The target is the NTF2-related export protein from Trypanosomatidae.

Target sequence: MSEYADCTEVAKKALEFRQQFYQLLDNPERRGDIVALYAPNTPLLCEWNGHALPDTASIAAYLGGLPRTNHKVDCVDAQPLPGNERADSFLMTVHGVVTYDDEHKREFFQRFVIRKVEERYYIMNDYYRWLSEKE

Starting minibinder, 67 residues: GFSVHEIIFGDNPKLLAEFESFAKKSGIDLKKLKAKRYDAFKAEMKELLSPKQFKALKKLIKRAFTQ

Predicted starting complex, target first:
Amino acid sequence: MSEYADCTEVAKKALEFRQQFYQLLDNPERRGDIVALYAPNTPLLCEWNGHALPDTASIAAYLGGLPRTNHKVDCVDAQPLPGNERADSFLMTVHGVVTYDDEHKREFFQRFVIRKVEERYYIMNDYYRWLSEKE
Amino acid sequence: GFSVHEIIFGDNPKLLAEFESFAKKSGIDLKKLKAKRYDAFKAEMKELLSPKQFKALKKLIKRAFTQ
């Protein structure tokens, strides 16, 4: 019962979280609110295109420096983390296309590790990369 | 923390060096920039640069997000 319910519940939570995340990220006026989705007062293991973002202050600074984005999500996958019998922790991977300033498109991949703390879900780990050629 | 130009250009060392050279040639003291957000950075640079220089800056920014 619990593992099957956890997988179904994880999929539901992942879809809700993904919608909330990119809605905030893609709205320059609301982008600052996105830090509330990250775990407070703890070291974060987050990296965006090679930039290490170890806390919510660094997240806010980095995202504030980005131009306007529009993320078109093509695929979302989510699964409970091993050894977790509830929907307390899950992995979510996202693939799609990001457009900068409504002009410049890049494919992107993003991986989240999300954990429920008390009554709320928070990002513990975040890995964002363009799927572009590297030098 | 990060300055805005480091966020825009920092994962491409060659492009960051091009921006720093551009700023020096344009009379911009990067240590005196106050913007903490992208839209404020563009506004600050628009006030500091001629229209031609600002157009060149926009091309540099475009390259940062299309590589």
């Amino acid at each position: 019962m619990s593992e099957y319910a956890d997988c179904t519940e994880v999929a539901k939570k992942a879809l809700e979280f993904r919608q909330q995340f990119y809605q905030l990220l893609d709205n320059p006026e609301r982008r600052g609110d996105i830090v509330a989705l990250y775990a407070p007062n703890t070291p974060l293991l987050c990296e965006w295109n090679g930039h290490a973002l170890p806390d919510t202050a660094s997240i806010a600074a980095y995202l504030g420096g980005l131009p306007r984005t529009n993320h078109k999500v093509d695929c979302v996958d989510a699964q409970p983390l091993p050894g977790n019998e509830r929907a307390d922790s899950f992995l979510m991977t996202v693939h799609g296309v990001v457009t900068y300033d409504d002009e410049h498109k890049r494919e992107f991949f993003q991986r989240f590790v999300i954990r429920k703390v008390e009554e709320r879900y928070y990002i513990m780990n975040d890995y964002y990369r363009w799927l572009s050629e590297k030098e | 923390g990060f300055s805005v130009h480091e966020i825009i250009f920092g994962d491409n060392p060659k492009l960051l060096a091009e921006f720093e050279s551009f700023a020096k040639k344009s009379g911009i003291d990067l240590k005196k920039l106050k913007a903490k957000r992208y839209d404020a950075f563009k506004a600050e640079m628009k006030e500091l640069l001629s229209p031609k220089q600002f157009k060149a800056l926009k091309k540099l920014i475009k390259r940062a997000f299309t590589q």

Every structure and every effect described here was computed, not measured: each effect rests on how a structure prediction model scored the interface.

Trial 1 combined two replacements, R37Q in the loop before the binder's third helix and T66F in its C-terminal tail. The starting sequence had no reliably predicted pose, so the contacts of Arg37 and Thr66 were unknown. The predicted effect was negative, and the starting sequence remained the parent sequence. The variant had no dependable pose either, so the contacts offer no explanation.

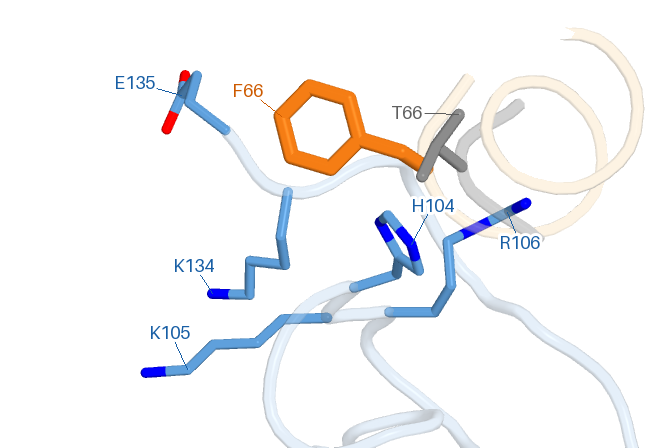
Close-up of T66F, with the old side chain in gray, the new one in orange and target residues His104, Lys105, Arg106, Lys134 and Glu135 in blue. Only one of the repeated predictions is pictured each time, with dashes for its possible hydrogen bonds; some don't hold up in repeat predictions, and the text doesn't count them.

Trial 2 joined F2Y, near the binder's N-terminus, with Y38I, in its third helix. Neither Phe2 nor Tyr38 had contacts that could be trusted in the parent sequence. Predicted affinity was lower, and the pair was dropped. With no reliable pose before or after, the two replacements cannot be told apart.

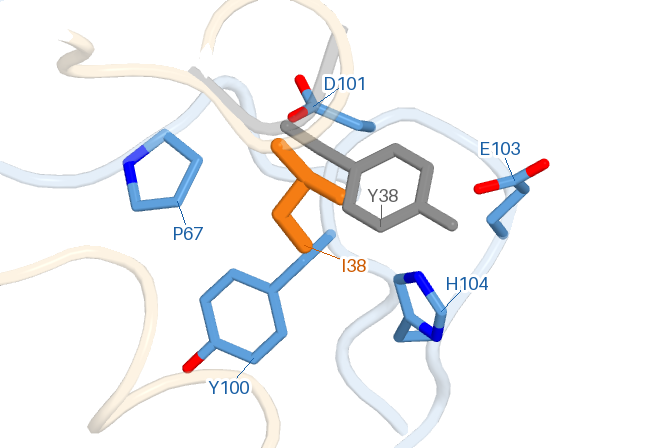
Close-up of Y38I, the old binder laid onto the new pose, near target residues Pro67, Tyr100, Asp101, Glu103 and His104.

Trial 3 was Y38H/T66S, again made where the parent sequence gave no dependable contacts. The predicted effect was positive, and both replacements were carried forward. A usable pose now appeared. The backbone of His38 hydrogen-bonded with the backbone of the target's Gly64, its side chain hydrogen-bonded to the backbone of Gly65, and it packed against Gly65, Leu66 and Pro67. Ser66 made only slight contact with the target's His104 and Arg106. Histidine's mix of ring and polar atoms probably suits this stretch, which offers both backbone and apolar surface, though the trial does not separate the two replacements.

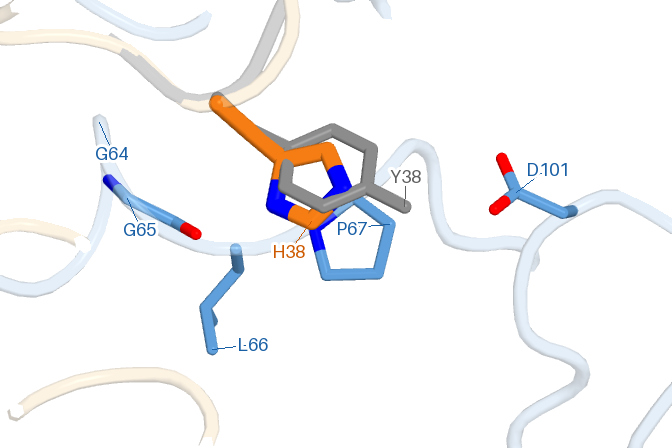
Close-up of Y38H beside target residues Gly64, Gly65, Leu66, Pro67 and Asp101.

Trial 4 was K36R/F65W. Lys36 made minor contact with the target's Gly64 and Gly65, while Phe65, in the binder's last helix, packed against Pro67 and the strand residues Tyr100 and Trp130. Predicted affinity was much lower, and the parent sequence stayed. The reliable pose was lost. Tryptophan's greater size may have been too much for the space Phe65 filled, but K36R changed at the same time.

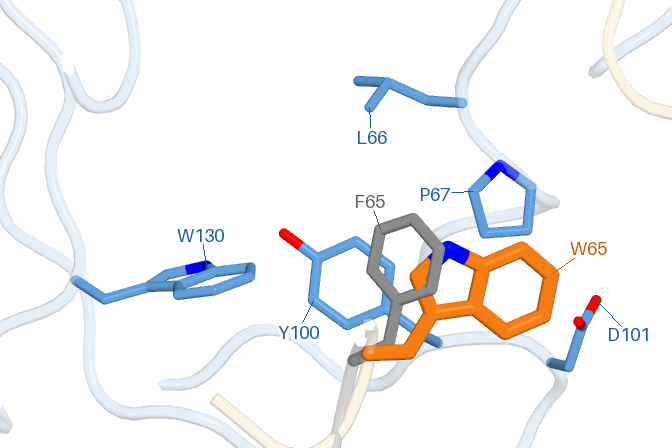
Close-up of F65W, the variant laid onto the earlier design's pose, near target residues Leu66, Pro67, Tyr100, Asp101 and Trp130.

Trial 5 tested F2Y alone. Phe2 packed against the target's Leu53, in a loop, and Tyr62, in a helix. This time the predicted effect was positive, and Tyr2 joined the parent sequence. Tyr2 packed on His51 and Leu53, and its side chain hydrogen-bonded to the backbone of Ala52. Nearby, the backbone of Glu6 gained a hydrogen bond to His51, while a salt bridge from the binder's Lys42 to the target's Asp101 disappeared. The likely benefit is that tyrosine keeps the aromatic ring and adds a polar group.

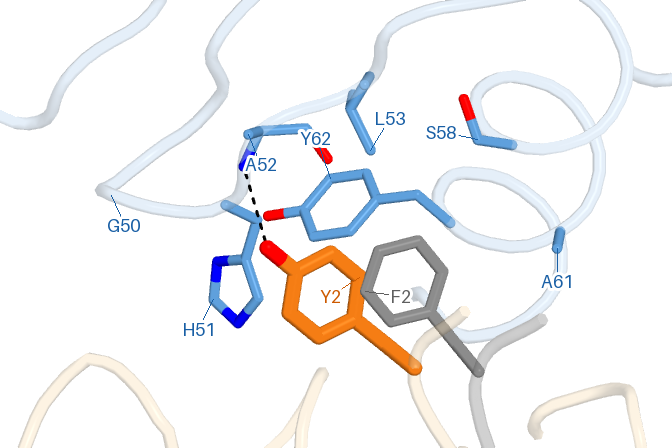
Close-up of F2Y among target residues Gly50, His51, Ala52, Leu53, Ser58, Ala61 and Tyr62.

Trial 6 was K42D/F65Y. Lys42, in the third helix, lay at the edge of contact with the target's Asp101, and Phe65 packed against Pro67, Tyr100, His104 and Trp130. The predicted effect was strongly negative, so neither replacement was kept. No trustworthy pose remained. Placing an aspartate near Asp101 would bring like charges together, which may have contributed, but the effect of F65Y cannot be separated from it.

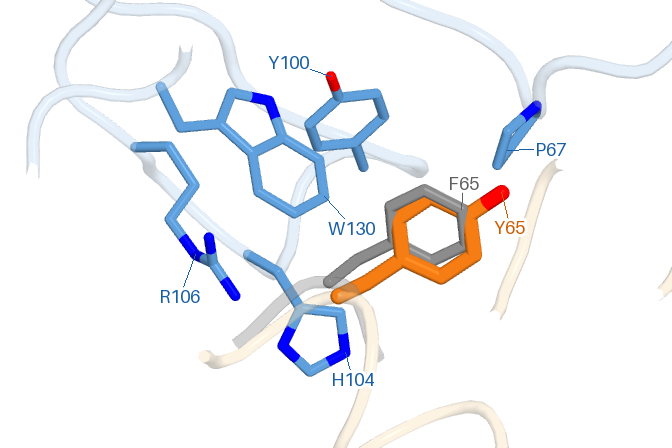
Close-up of F65Y near target residues Pro67, Tyr100, His104, Arg106 and Trp130.

Trial 7 was N12Q, in the loop before the second helix, where Asn12 made slight contact with the target's Lys134. Predicted affinity was higher, and Gln12 was carried forward. Its side chain hydrogen-bonded to Arg106 and to the backbone of Glu135, and it packed on Lys134. Elsewhere Lys14 packed on Glu135 and Arg63 formed a salt bridge with it, although the binder's Glu18 now sat near that same negative charge. Glutamine's extra length, with the same amide group, plausibly explains the added reach.

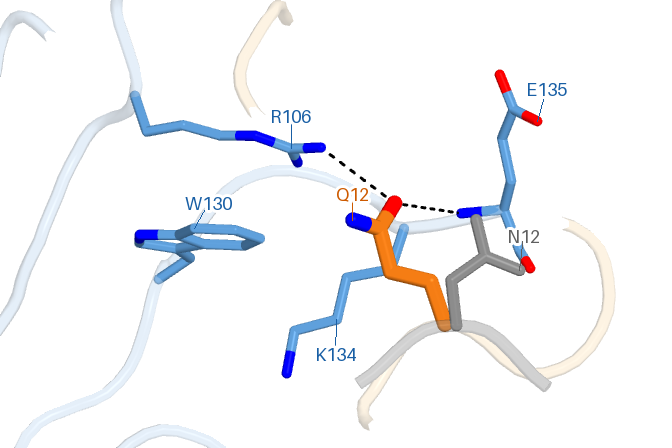
Close-up of N12Q beside target residues Arg106, Trp130, Lys134 and Glu135.

Trial 8 was Q67K, at the binder's final residue. Gln67 shared a backbone-to-backbone hydrogen bond with the target's Lys105 and packed on Arg106 and Ser132. The predicted effect was positive, and Lys67 entered the parent sequence. The backbone bond and the packing on Ser132 persisted, while the packing on Arg106 did not. These contacts do not explain the gain.

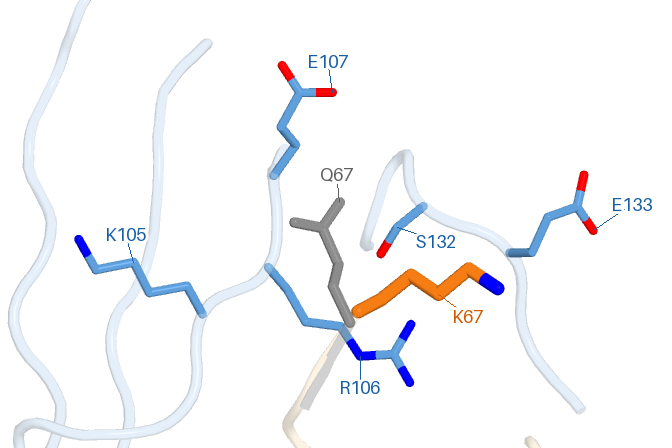
Close-up of Q67K near target residues Lys105, Arg106, Glu107, Ser132 and Glu133.

Trial 9 was K62H, in the last helix, where Lys62 packed against the target's His104. Predicted affinity was lower, and Lys62 was retained. His62 still packed on His104, joined there by Ser66, but Lys67 lost both its backbone hydrogen bond with Lys105 and its packing on Ser132. That disturbance of the tail may account for the drop.

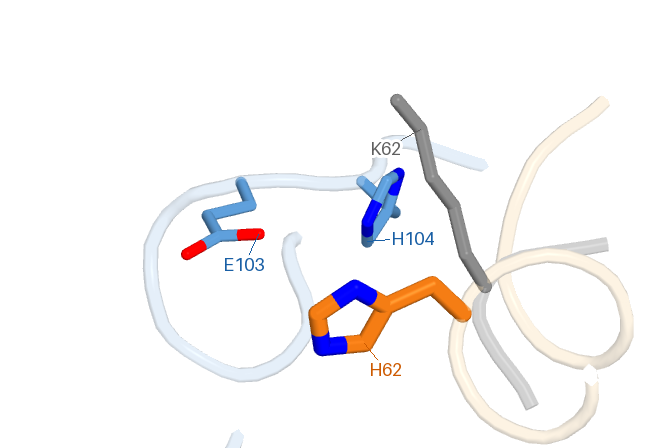
Close-up of K62H beside target residues Glu103 and His104.

Trial 10 was L15H, in the second helix, where Leu15 packed on the target's Glu135. The predicted effect was strongly negative; the parent sequence kept its leucine. No reliable pose survived. The single contact at Glu135 seems too small to explain so large a fall.

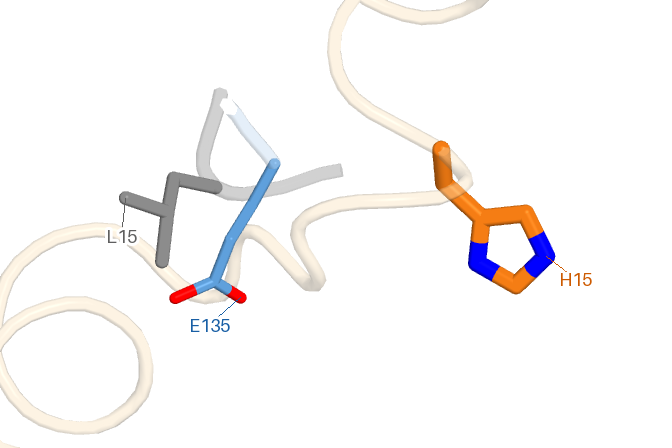
Close-up of L15H, the variant laid onto the earlier design's pose, near target residue Glu135.

Trial 11 was D11N/K62H. Asp11, in the loop beside residue 12, packed on the target's Asn49 and Lys134 and formed a salt bridge with Lys134; Lys62 packed on His104. The pair had a negative predicted effect and was not carried forward. Asn11 kept only the packing on Asn49, whereas His62 both packed on and hydrogen-bonded to His104. Lys67 again lost its backbone bond with Lys105. Since K62H had also lowered predicted affinity alone, the result says little about D11N.

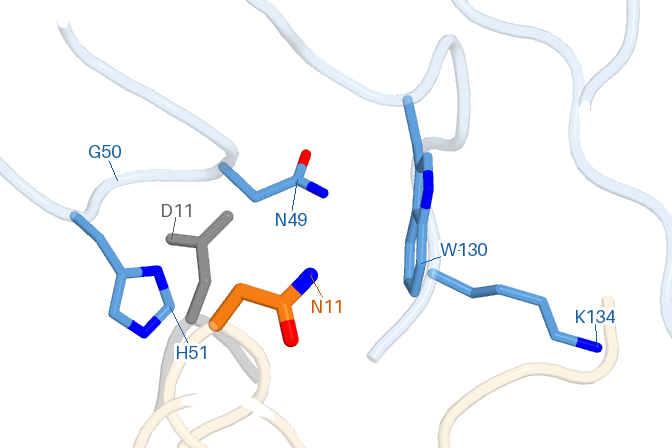
Close-up of D11N near target residues Asn49, Gly50, His51, Trp130 and Lys134.

Trial 12 was K67E. Lys67 had its backbone-to-backbone hydrogen bond with Lys105 and packed on Ser132. Predicted affinity was much lower, and Lys67 stayed. Yet Glu67 kept the backbone bond, packed on Lys105, Arg106 and Ser132, and hydrogen-bonded through its side chain to the backbone of Glu107. It made more contacts, not fewer, and lay near positive charge, so the contacts leave the fall unexplained.

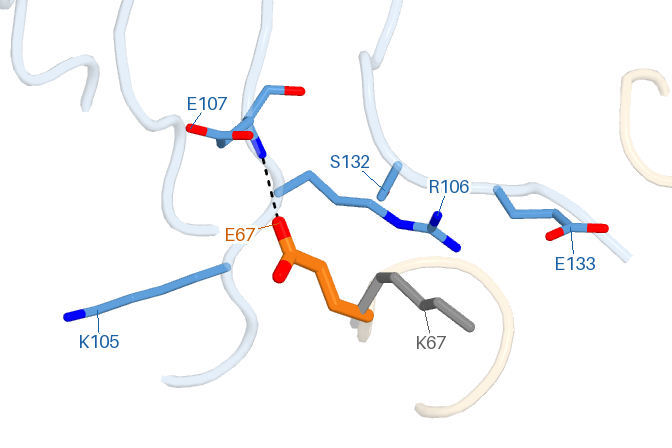
Close-up of K67E beside target residues Lys105, Arg106, Glu107, Ser132 and Glu133.

Trial 13 was Y2D/K14R. Tyr2 packed on the target's His51 and Leu53 and hydrogen-bonded to the backbone of Ala52; Lys14 packed on Glu135 and shared a backbone-to-backbone hydrogen bond with it. The predicted effect was strongly negative, leaving the parent sequence unchanged. Asp2 made only marginal contact with His51, and Arg14 with Glu135. Contacts from Glu6, Ile7 and Leu15 vanished too. Aspartate has no ring to replace tyrosine's packing, a probable part of the loss, though K14R may share in it.

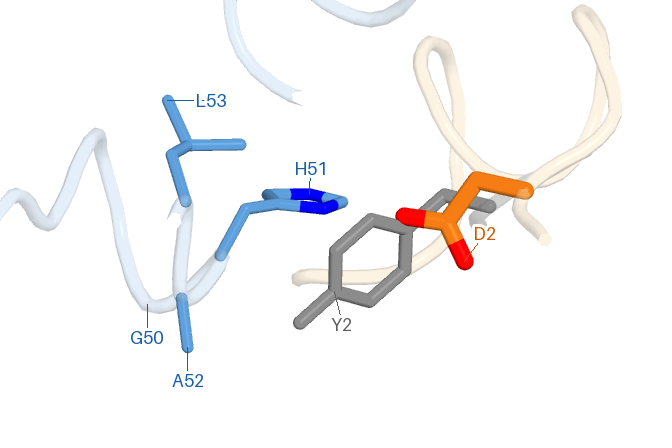
Close-up of Y2D near target residues Gly50, His51, Ala52 and Leu53.

Trial 14 was I7S/D11N. Ile7, in the first helix, packed on the target's Tyr62, Gly65 and Leu66, while Asp11 packed on Asn49 and Lys134 and held its salt bridge with Lys134. Predicted affinity was higher, and both replacements were carried forward. The side chain of Ser7 hydrogen-bonded to the backbone of Tyr62 and packed on Tyr62 and Gly65; Asn11 packed on Asn49 and His51. Tyr2 gained packing on Ala61 and Tyr62, while Gln12 and Lys14 lost contacts with Glu135. A small polar side chain at position 7 may help by pairing with exposed backbone, but the gain belongs to the pair.

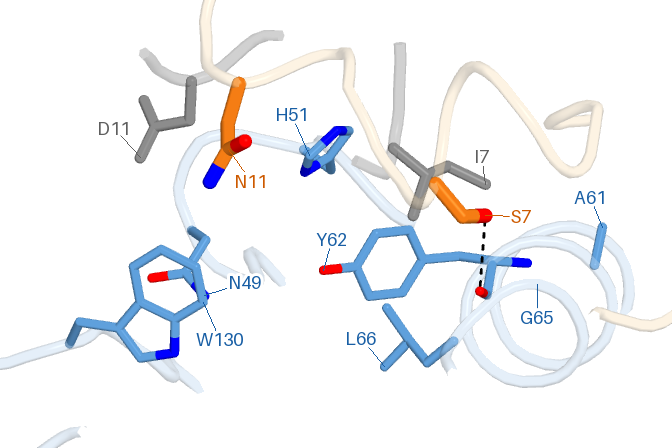
Close-up of I7S and D11N among target residues Asn49, His51, Ala61, Tyr62, Gly65, Leu66 and Trp130.

Trial 15 was S7N, replacing the serine that hydrogen-bonded to the backbone of Tyr62 and packed on Tyr62 and Gly65. The predicted effect was strongly negative, and Ser7 was kept. The dependable pose was lost. Asparagine is bulkier than serine and more polar than the earlier isoleucine, so it may suit this spot less well than either.

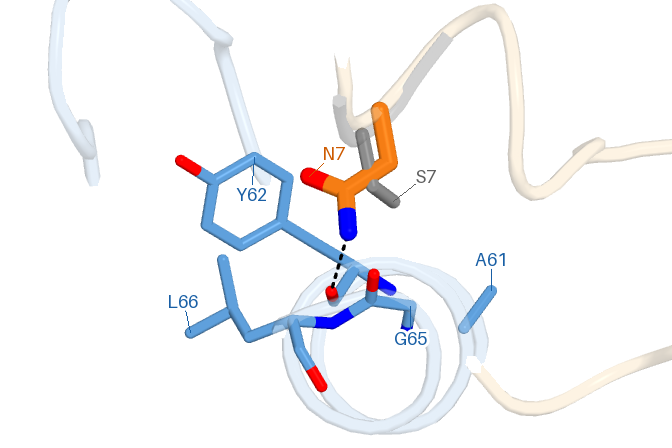
Close-up of S7N beside target residues Ala61, Tyr62, Gly65 and Leu66.

Trial 16 was R63Q, in the last helix, where the backbone of Arg63 hydrogen-bonded to the target's Lys134. The predicted effect was essentially neutral, and the parent sequence was retained. Gln63 kept the same backbone bond, and Lys67 gained packing on Arg106. Because the contact comes from the backbone, the side chain probably matters little here.

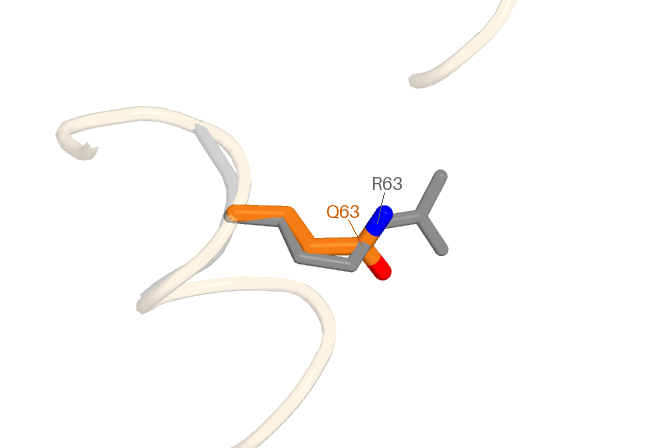
Close-up of R63Q, with no target residue close enough to be drawn.

Trial 17 was Q12L, at the loop position where Gln12 packed on Lys134. Predicted affinity was much lower, and Gln12 remained. No reliable pose was left. An apolar leucine is probably a poorer neighbor for the charged lysine than a polar amide.

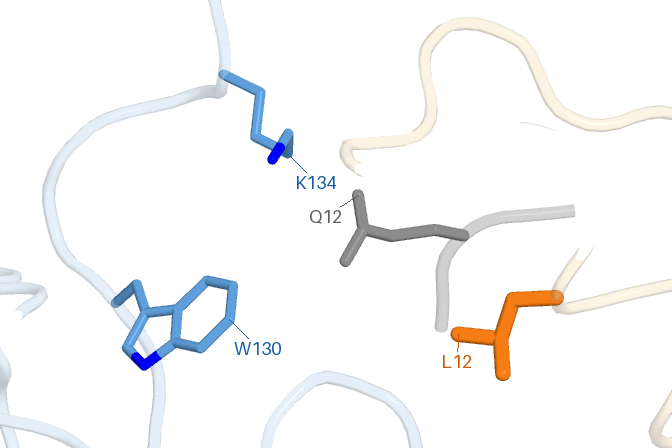
Close-up of Q12L, the variant laid onto the earlier design's pose, near target residues Trp130 and Lys134.

Trial 18 was R37P, in the loop before the third helix, where Arg37 made slight contact with the target's Pro28 and Gly64. The predicted effect was negative, and Arg37 stayed. Pro37 packed on Gly64, and the salt bridge between Lys42 and Asp101 reappeared, so the contacts do not explain the decline.

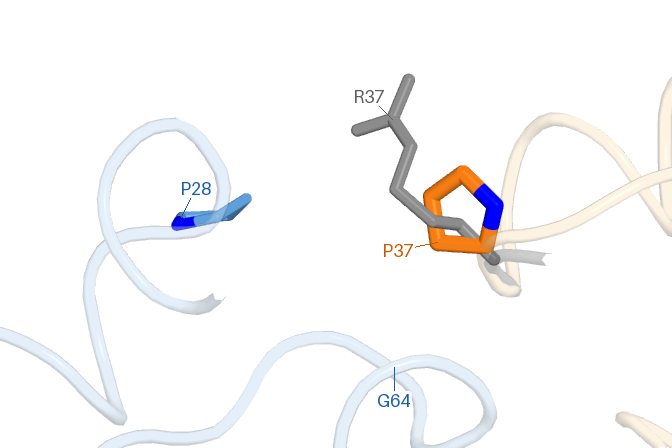
Close-up of R37P beside target residues Pro28 and Gly64.

The overall best is therefore the sequence from trial 14, with predicted affinity much higher than the start's and a confidently predicted interface. It differs from the start by F2Y, I7S, D11N, N12Q, Y38H, T66S and Q67K.

Final sequence: GYSVHESIFGNQPKLLAEFESFAKKSGIDLKKLKAKRHDAFKAEMKELLSPKQFKALKKLIKRAFSK

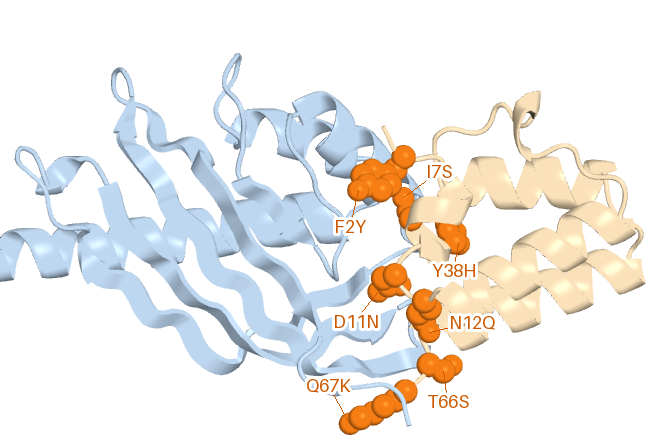
The whole final complex, target in pale blue and binder in pale orange, with the side chains that differ from the start shown as orange spheres.

For this target, the predictions favor a binder that combines aromatic packing with polar groups able to reach exposed backbone. Position 2 wants an aromatic residue, preferably tyrosine, against His51 to Leu53 and Ala61 to Tyr62. Phenylalanine at position 65 fills the apolar patch of Leu66, Pro67, Tyr100 and Trp130; tryptophan and tyrosine both fared badly there, though each had a companion replacement. Histidine at position 38 suits Gly64 to Pro67, with the caveat that it arrived alongside T66S.

Position 7 favors a small polar serine beside Tyr62 and Gly65, again with a companion change, and asparagine should be avoided. Position 12 needs a polar side chain long enough to meet Lys134: glutamine was preferred to asparagine, and leucine was strongly disfavored. In the tail, lysine at position 67 was preferred to glutamine and strongly to glutamate, for reasons the contacts do not reveal. Lys62, Leu15 and Arg37 are best left alone, while position 63 tolerates change. The value of asparagine at position 11 remains open, since it was tried only in pairs, one negative and one positive.